A lone tryptophan sits on a helix of the target, a response regulator from Rhodoblastus, among hydrophobic side chains flanked by acidic ones. This helix and a neighbouring loop form the site for a helical minibinder of 65 residues.

Target sequence: MARRLLVVDDDPILAFLVAEWLMEIGCEVVGPARSVSAALELVEREGEALDGALLDVALDGEDSYPIADALALYGIPYAFVTGHGIGALAPGYRDAPALTKPFQFEDLQRTIDGLIALRGREKAE

Starting binder: NDTIEELIEKIFKRADAIFKYSKDYLEDYEGGEASEMDLEQFRKFVEHSLKKIDELIDELKEKLQ

Predicted starting complex, target first:
Amino acid sequence: MARRLLVVDDDPILAFLVAEWLMEIGCEVVGPARSVSAALELVEREGEALDGALLDVALDGEDSYPIADALALYGIPYAFVTGHGIGALAPGYRDAPALTKPFQFEDLQRTIDGLIALRGREKAE
Amino acid sequence: NDTIEELIEKIFKRADAIFKYSKDYLEDYEGGEASEMDLEQFRKFVEHSLKKIDELIDELKEKLQ
Repeated sequence: MARRLLVVDDDPILAFLVAEWLMEIGCEVVGPARSVSAALELVEREGEALDGALLDVALDGEDSYPIADALALYGIPYAFVTGHGIGALAPGYRDAPALTKPFQFEDLQRTIDGLIALRGREKAE
Repeated sequence: NDTIEELIEKIFKRADAIFKYSKDYLEDYEGGEASEMDLEQFRKFVEHSLKKIDELIDELKEKLQ
């Protein structure tokens, strides 16, 4: 069964690219959501049916950390998408993998492979 | 194993994605919203898409032999 990946990004062009590449990897895309509130609704609706998420760090002047917190409550692994390095993340979120813009297809694929591996470990435990 | 028709459809879908991305990028550029990072991301998407189309064309040529 295809892995279900939530995408949260307020840039519709980048969201389209990410969705296209996730489908090429063989994933099913949930969203894209363009705001914290829209993303939180999807996380609540989907719950443990999500296999992972890609979160832009900044969403129209808001931080995406509340979304990361909600995902963690369901045990859903996530990665940040950022124009800056992982050092720009708040201290409590630096354990999450990060995908730095601009990225190649292979960068996204490696990130997704890592999330799938984390999801597999979570389910086994 | 794809059929000839399925290969042609995959080529079309990738070309359509390039068109959609290019159209949206042009609108951002004309609106003054396209950054250097956006241009580099656009380039990476198009280059990947063209590589995959080339691979599909090679596969199609082998099936037509």

Nothing here is measured at the bench: every structure and every outcome is a computed prediction.

Design 1. Bearing p.Tyr21Thr and p.Phe45Pro, the binder is predicted to bind far less strongly than the start. In the starting binder, Tyr21 on helix 1 lies against target Ile13, Phe16 and Leu17, while Phe45 on helix 2 meets target Leu17 and Trp21. The variant cannot be placed reliably. Two rings are lost and proline tends to break helices, so either substitution could be responsible. Neither is kept.

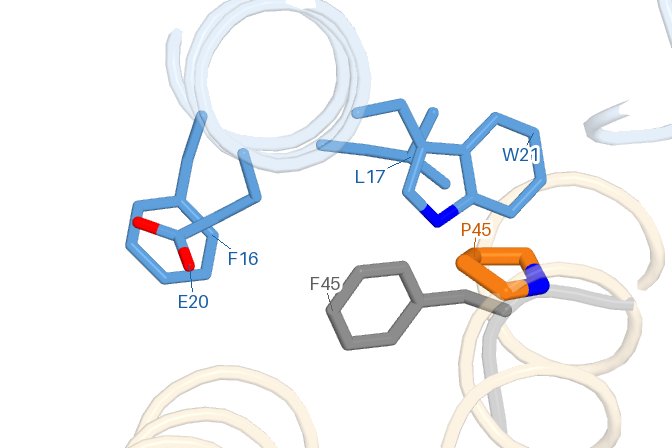
The p.Phe45Pro substitution, laid onto the earlier pose by target Phe16, Leu17, Glu20 and Trp21, with the old side chain gray, the new one orange and target residues blue. Throughout, dashed lines are the polar contacts of just the one model drawn; the text counts only contacts that most of the models share.

Design 2. For p.His48Met, the predicted affinity flag is sharply down. Binder His48, on helix 2, touches target Trp21, Glu24 and Phe105 and hydrogen-bonds to Glu24. With methionine, no dependable binding mode emerges. A flexible thioether probably cannot replace a flat ring that also donates a hydrogen bond. Histidine stays.

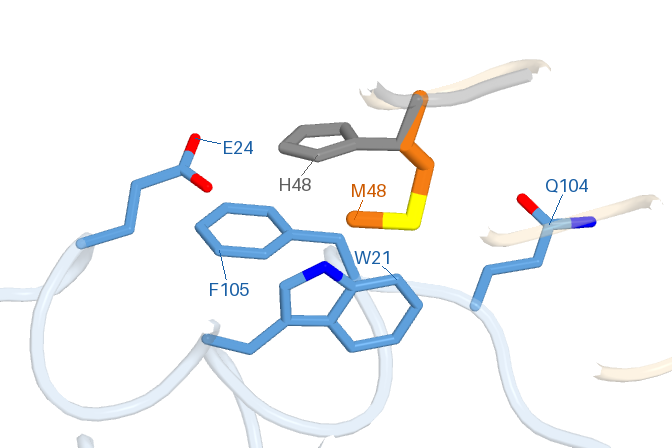
The p.His48Met substitution, overlaid on the earlier pose with target Trp21, Glu24, Gln104 and Phe105.

Design 3. Engineered into the running best, p.Glu40Lys and p.Phe45Val greatly loosen modelled binding. On binder helix 2, Glu40 normally rests on target Pro102, and Phe45 on target Leu17 and Trp21. The variant's placement is uncertain. Valine may be too short for the ring's space, and lysine brings positive charge toward the loop holding target Lys101, but the effects cannot be separated. The start remains the running best.

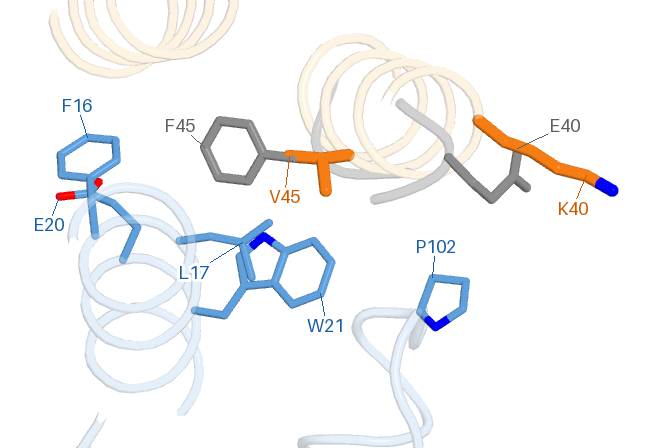
The p.Phe45Val and p.Glu40Lys substitutions, overlaid on the earlier pose with target Leu17, Trp21 and Pro102.

Design 4. Variant p.Lys44Asn is logged with a prediction of much tighter binding than the running best. Binder Lys44, on helix 2, stretches along target Pro102, Phe103 and Gln104. The shorter asparagine instead hydrogen-bonds to the backbone of Phe103. The gain could come from that bond or from removing a positive charge that lies against the loop without an acidic partner. This design becomes the running best.

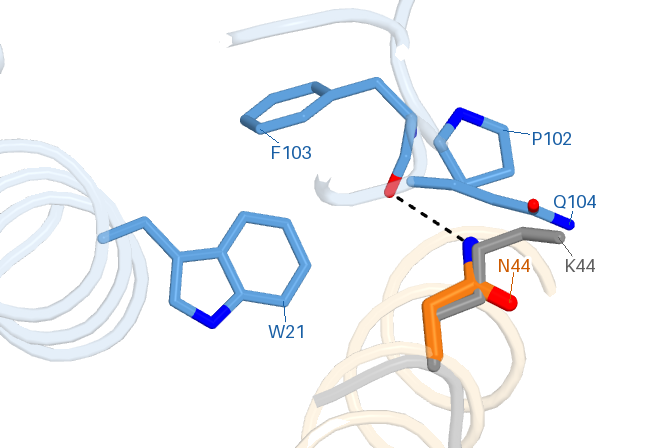
The p.Lys44Asn substitution beside target Trp21, Pro102, Phe103 and Gln104.

Design 5. With p.Arg14Tyr and p.Asn44Phe, the binder is expected to bind with about the same strength. On helix 1, binder Arg14 forms a salt bridge with target Glu24, whereas tyrosine touches that glutamate and hydrogen-bonds to it. Binder Phe44 exchanges the backbone bond for contact with target Pro102, Phe103 and Gln104, and binder Asp38 no longer sits near the like charge of target Asp11. The substitutions may each be neutral or may cancel. Neither is carried forward.

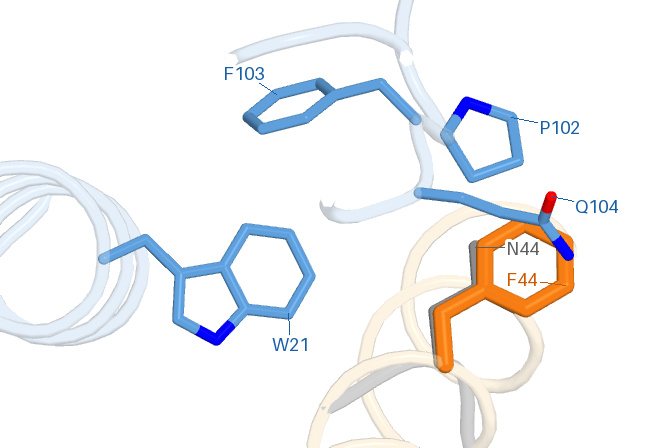
The p.Asn44Phe substitution beside target Trp21, Pro102, Phe103 and Gln104.

Design 6. For p.Met37Ser, the computed affinity flag is essentially flat. Binder Met37, on helix 2, leans on target Lys101 and Pro102, which serine only grazes. That packing apparently contributes little. The running best keeps methionine.

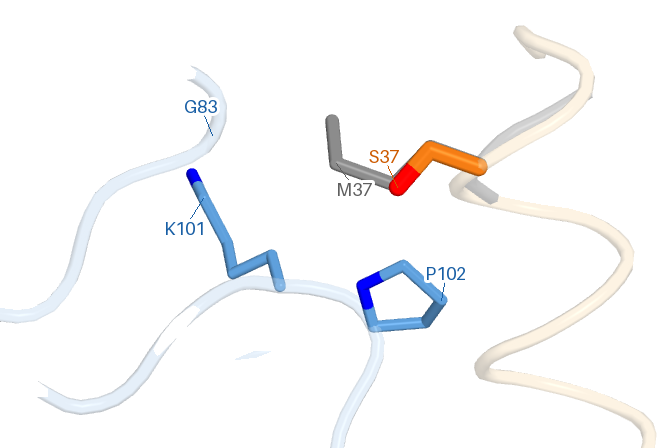
The p.Met37Ser substitution near target Gly83, Lys101 and Pro102.

Design 7. Introduced together, p.Arg14Asp and p.Phe45Tyr loosen predicted binding. Binder residue 14 loses its salt bridge and all lasting contact with the target, although binder Lys52 now pairs with target Glu24. Binder Tyr45 still meets target Leu17 and Trp21. The cost may lie in bringing an acid toward an acidic patch, or in adding a hydroxyl to a hydrophobic contact. Both are dropped.

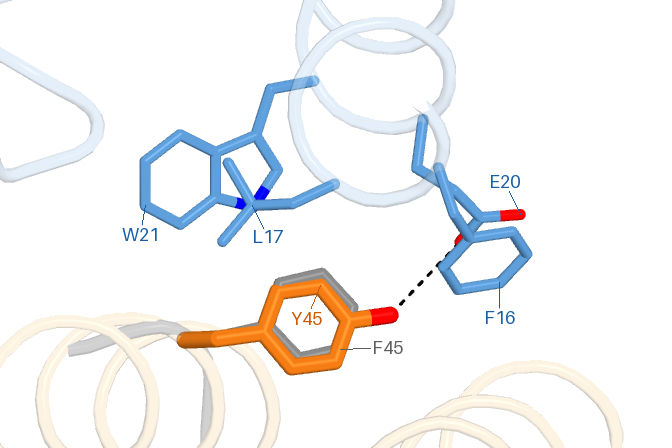
The p.Phe45Tyr substitution with target Phe16, Leu17, Glu20 and Trp21.

Design 8. The variant with p.Ala17Ile and p.Lys52His is modelled as far looser than the running best. On helix 1, binder Ala17 touches target Phe16, and isoleucine reaches Glu20 as well. Binder Lys52, on helix 2, only brushes target Glu24, while histidine hydrogen-bonds to it. Binder Lys20 loses its contact with target Phe16. Crowding by the branched isoleucine is possible, but the contacts do not explain so large a drop. The pair is set aside.

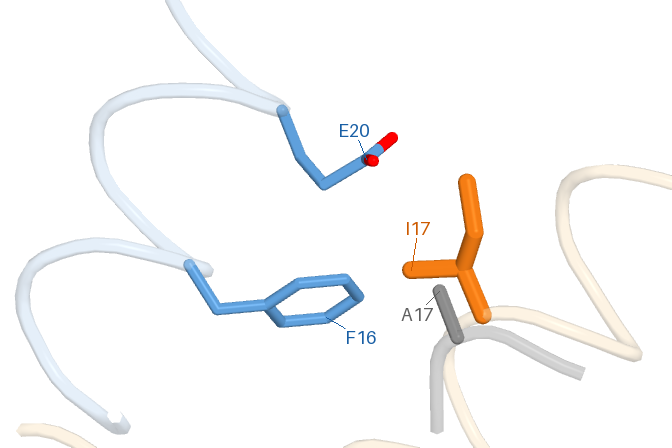
The p.Ala17Ile substitution beside target Phe16 and Glu20.

Design 9. Bearing p.Tyr21Phe and p.Asn44Arg, the binder is predicted to bind less strongly. Binder Phe21 retains target Ile13 and Leu17 but loses Phe16. Binder Arg44 runs along target Pro102, Phe103 and Gln104, bonding to the backbone of Pro102 in place of Phe103. Binder Asp28 also comes close to the like charge of target Asp11. The result fits a penalty for positive charge at position 44, as with lysine, though the other substitution may contribute. Neither is kept.

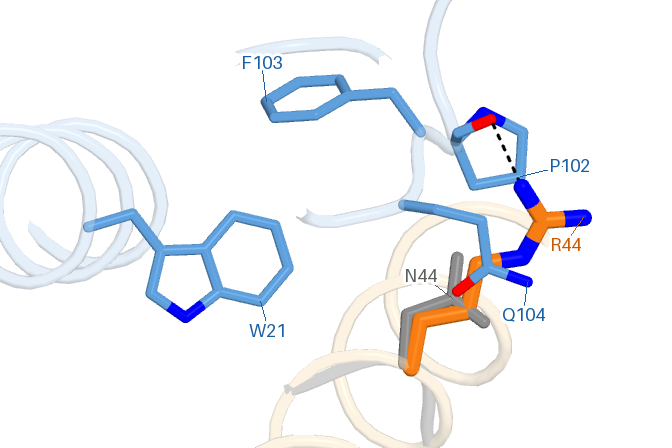
The p.Asn44Arg substitution beside target Trp21, Pro102, Phe103 and Gln104.

Design 10. For p.Tyr21Leu with p.Asp24Leu, the predicted affinity flag is up. Binder Leu21 holds target Ile13 and Phe16 while giving up Leu17. One turn along helix 1, binder Asp24 lies against target Ile13, whereas its replacement covers Pro12 and Phe16. Binder Tyr25 now settles on target Ile13. Leucine plausibly suits this nonpolar patch better than a carboxylate, which is costly to shield from water, but neither substitution is tested alone. Both enter the running best.

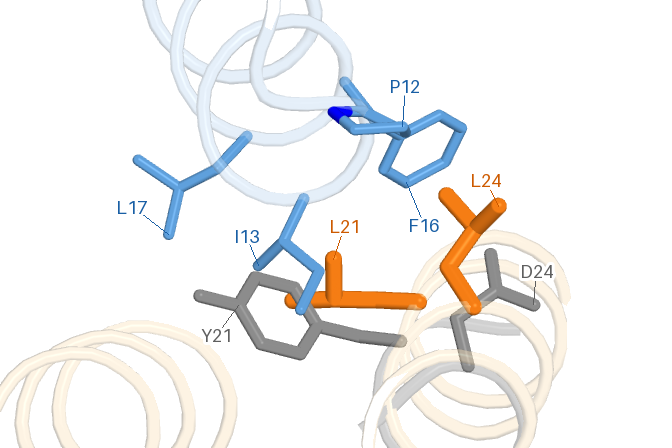
The p.Tyr21Leu and p.Asp24Leu substitutions with target Pro12, Ile13, Phe16 and Leu17.

Design 11. Engineered into the running best, p.Tyr25Val and p.Asp38His tighten modelled binding. Binder Val25 scarcely reaches target Ile13, where the tyrosine rests. On helix 2, binder Asp38 sits near another acid, target Asp11, while histidine hydrogen-bonds to that residue and contacts both it and Ile13. Binder Leu24 also gains target Ile13, and binder Met37 gains target Leu14. Trading repulsion for a hydrogen bond is a likely reason, although the smaller valine may help the helices settle. Both are carried forward.

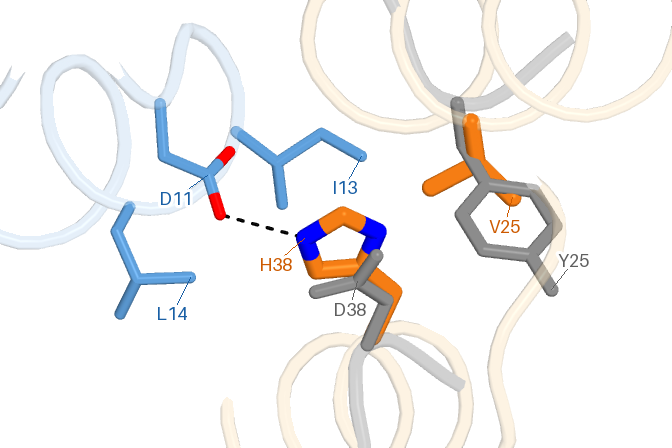
The p.Asp38His and p.Tyr25Val substitutions with target Asp11, Ile13 and Leu14.

Design 12. The variant with p.Gly31Ala and p.Glu40Ile is logged as on par with the running best in predicted affinity. Binder position 31, on helix 1, makes no persistent target contact with either residue. Binder Ile40 rests on target Pro102 as glutamate does, so the interface appears little changed. Neither is adopted.

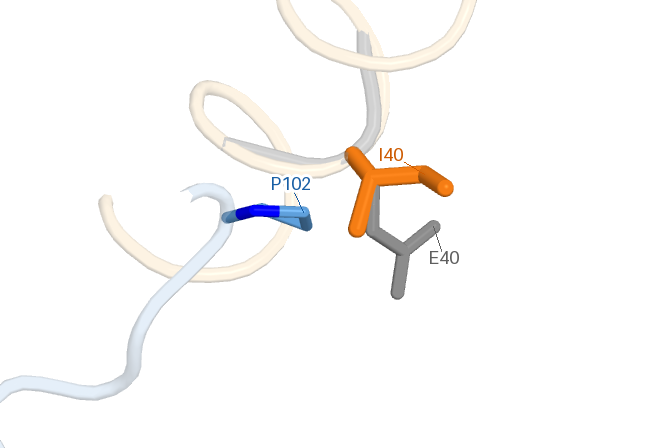
The p.Glu40Ile substitution beside target Pro102.

Design 13. Carrying p.Arg14Ile and p.Gln41Arg, the binder is expected to bind far less strongly. Binder Ile14 forfeits the salt bridge to target Glu24. Binder Gln41, on helix 2, nestles among target Leu14, Leu17, Pro102 and Phe103 and bonds to the Phe103 backbone. Arginine keeps only Leu14 of these, forming a salt bridge with target Asp11 but approaching the positive Lys101. Binder Leu24 loses target Pro12 and Ile13, and binder Met37 loses target Leu14. The new ion pair seemingly cannot repay losses spread so widely. Both are dropped.

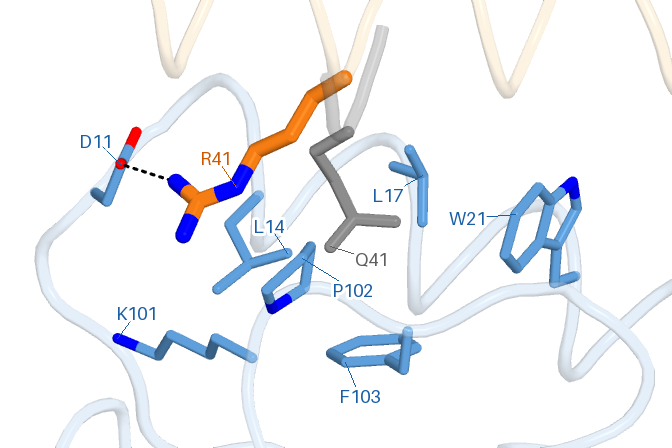
The p.Gln41Arg substitution among target Asp11, Leu14, Leu17, Lys101, Pro102 and Phe103.

Design 14. For p.His38Asn with p.Gln41Phe, the computed affinity flag is roughly flat. Binder Asn38 preserves the hydrogen bond to target Asp11 and the contact with Ile13. Binder Phe41 loses the backbone bond but touches all of glutamine's neighbours plus target Lys101, while binder Met37 slips off target Leu14. Filling the space between the target's helix and loop may matter more than the bond itself. The running best stands.

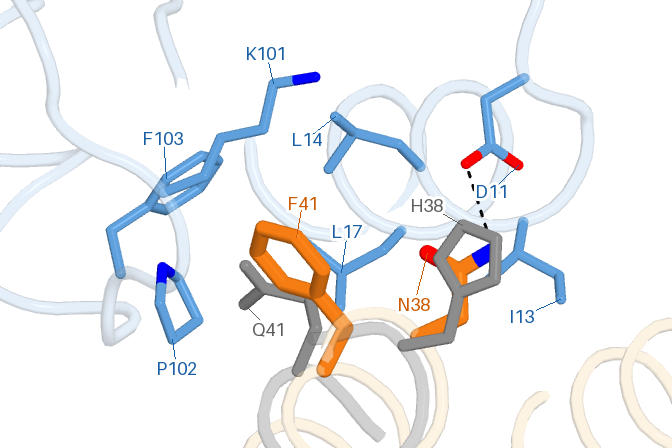
The p.Gln41Phe and p.His38Asn substitutions among target Asp11, Ile13, Leu14, Leu17, Pro102 and Phe103.

Design 15. Placed in the running best, p.Asn44Leu preserves predicted binding. In this background, binder Asn44 hydrogen-bonds to both the target's Phe103 backbone and its Gln104. Leucine makes neither bond and simply lies on Pro102, Phe103 and Gln104. This suggests that the gain in design 4 owes more to removing lysine than to asparagine's hydrogen bonding. Asparagine stays.

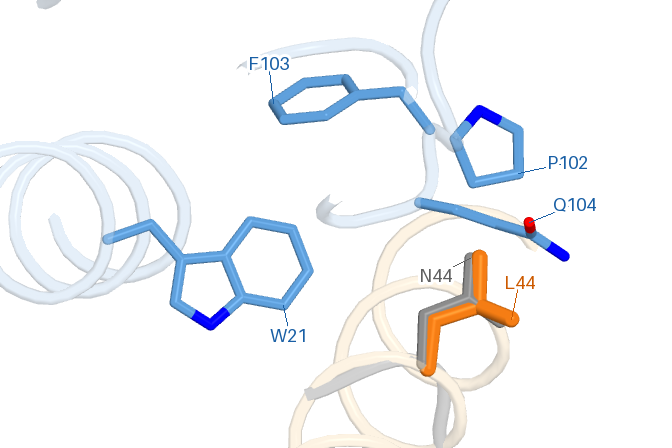
The p.Asn44Leu substitution beside target Trp21, Pro102, Phe103 and Gln104.

Design 16. Variant p.Glu40Ile, now on its own, is computed to bind about as tightly as the running best. Both side chains touch only target Pro102, so extra hydrophobicity here appears to offer nothing. Glutamate is retained.

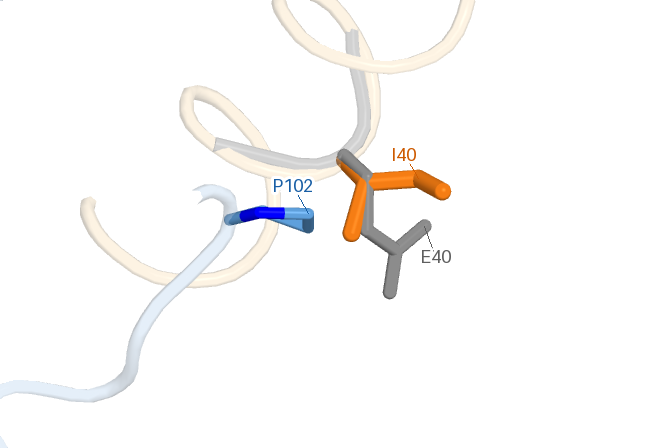
The single p.Glu40Ile substitution beside target Pro102.

The best overall is design 11, which carries p.Tyr21Leu, p.Asp24Leu, p.Tyr25Val, p.Asp38His and p.Lys44Asn. Its interface is modelled with confidence, and its predicted binding is far better than that of the start.

Final binder: NDTIEELIEKIFKRADAIFKLSKLVLEDYEGGEASEMHLEQFRNFVEHSLKKIDELIDELKEKLQ

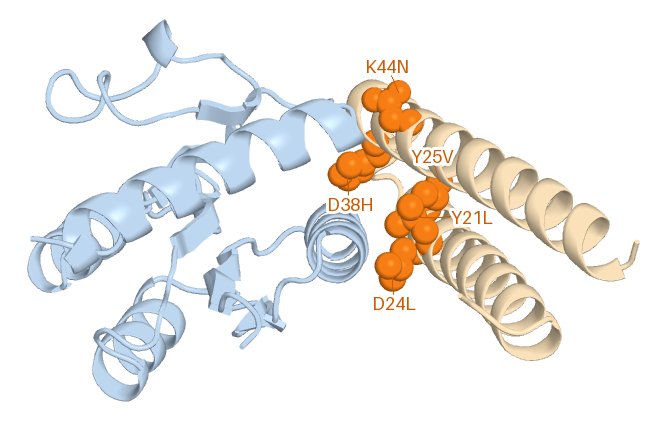
The final complex, with the target pale blue, the binder pale orange and side chains that differ from the start as orange spheres.

The predictions favor a binder whose helix 2 spans the target's helix and loop. Binder Phe45 covers target Leu17 and Trp21, and binder His48 offers a ring to Trp21 and a hydrogen bond to target Glu24. Position 41 suits an uncharged residue that fills the space by target Leu14, Leu17 and Phe103, whether glutamine or phenylalanine. Position 38 suits a hydrogen-bond donor for target Asp11, such as histidine or asparagine. Position 44 does best uncharged, with asparagine and leucine about equal.

On helix 1, the favored designs put leucines at 21 and 24 over target Pro12, Ile13 and Phe16, keep a small alanine at 17, and give target Glu24 a polar partner at position 14. These preferences, like those at 38, 41 and 45, rest on paired substitutions and are less certain. Binder positions 31, 37 and 40 tolerate the changes in designs 6, 12 and 16.

The predictions argue most directly against lysine at 44 and methionine at 48. They also disfavor designs with arginine at 41 or 44, proline or valine at 45, or an acid facing target Asp11 or Glu24.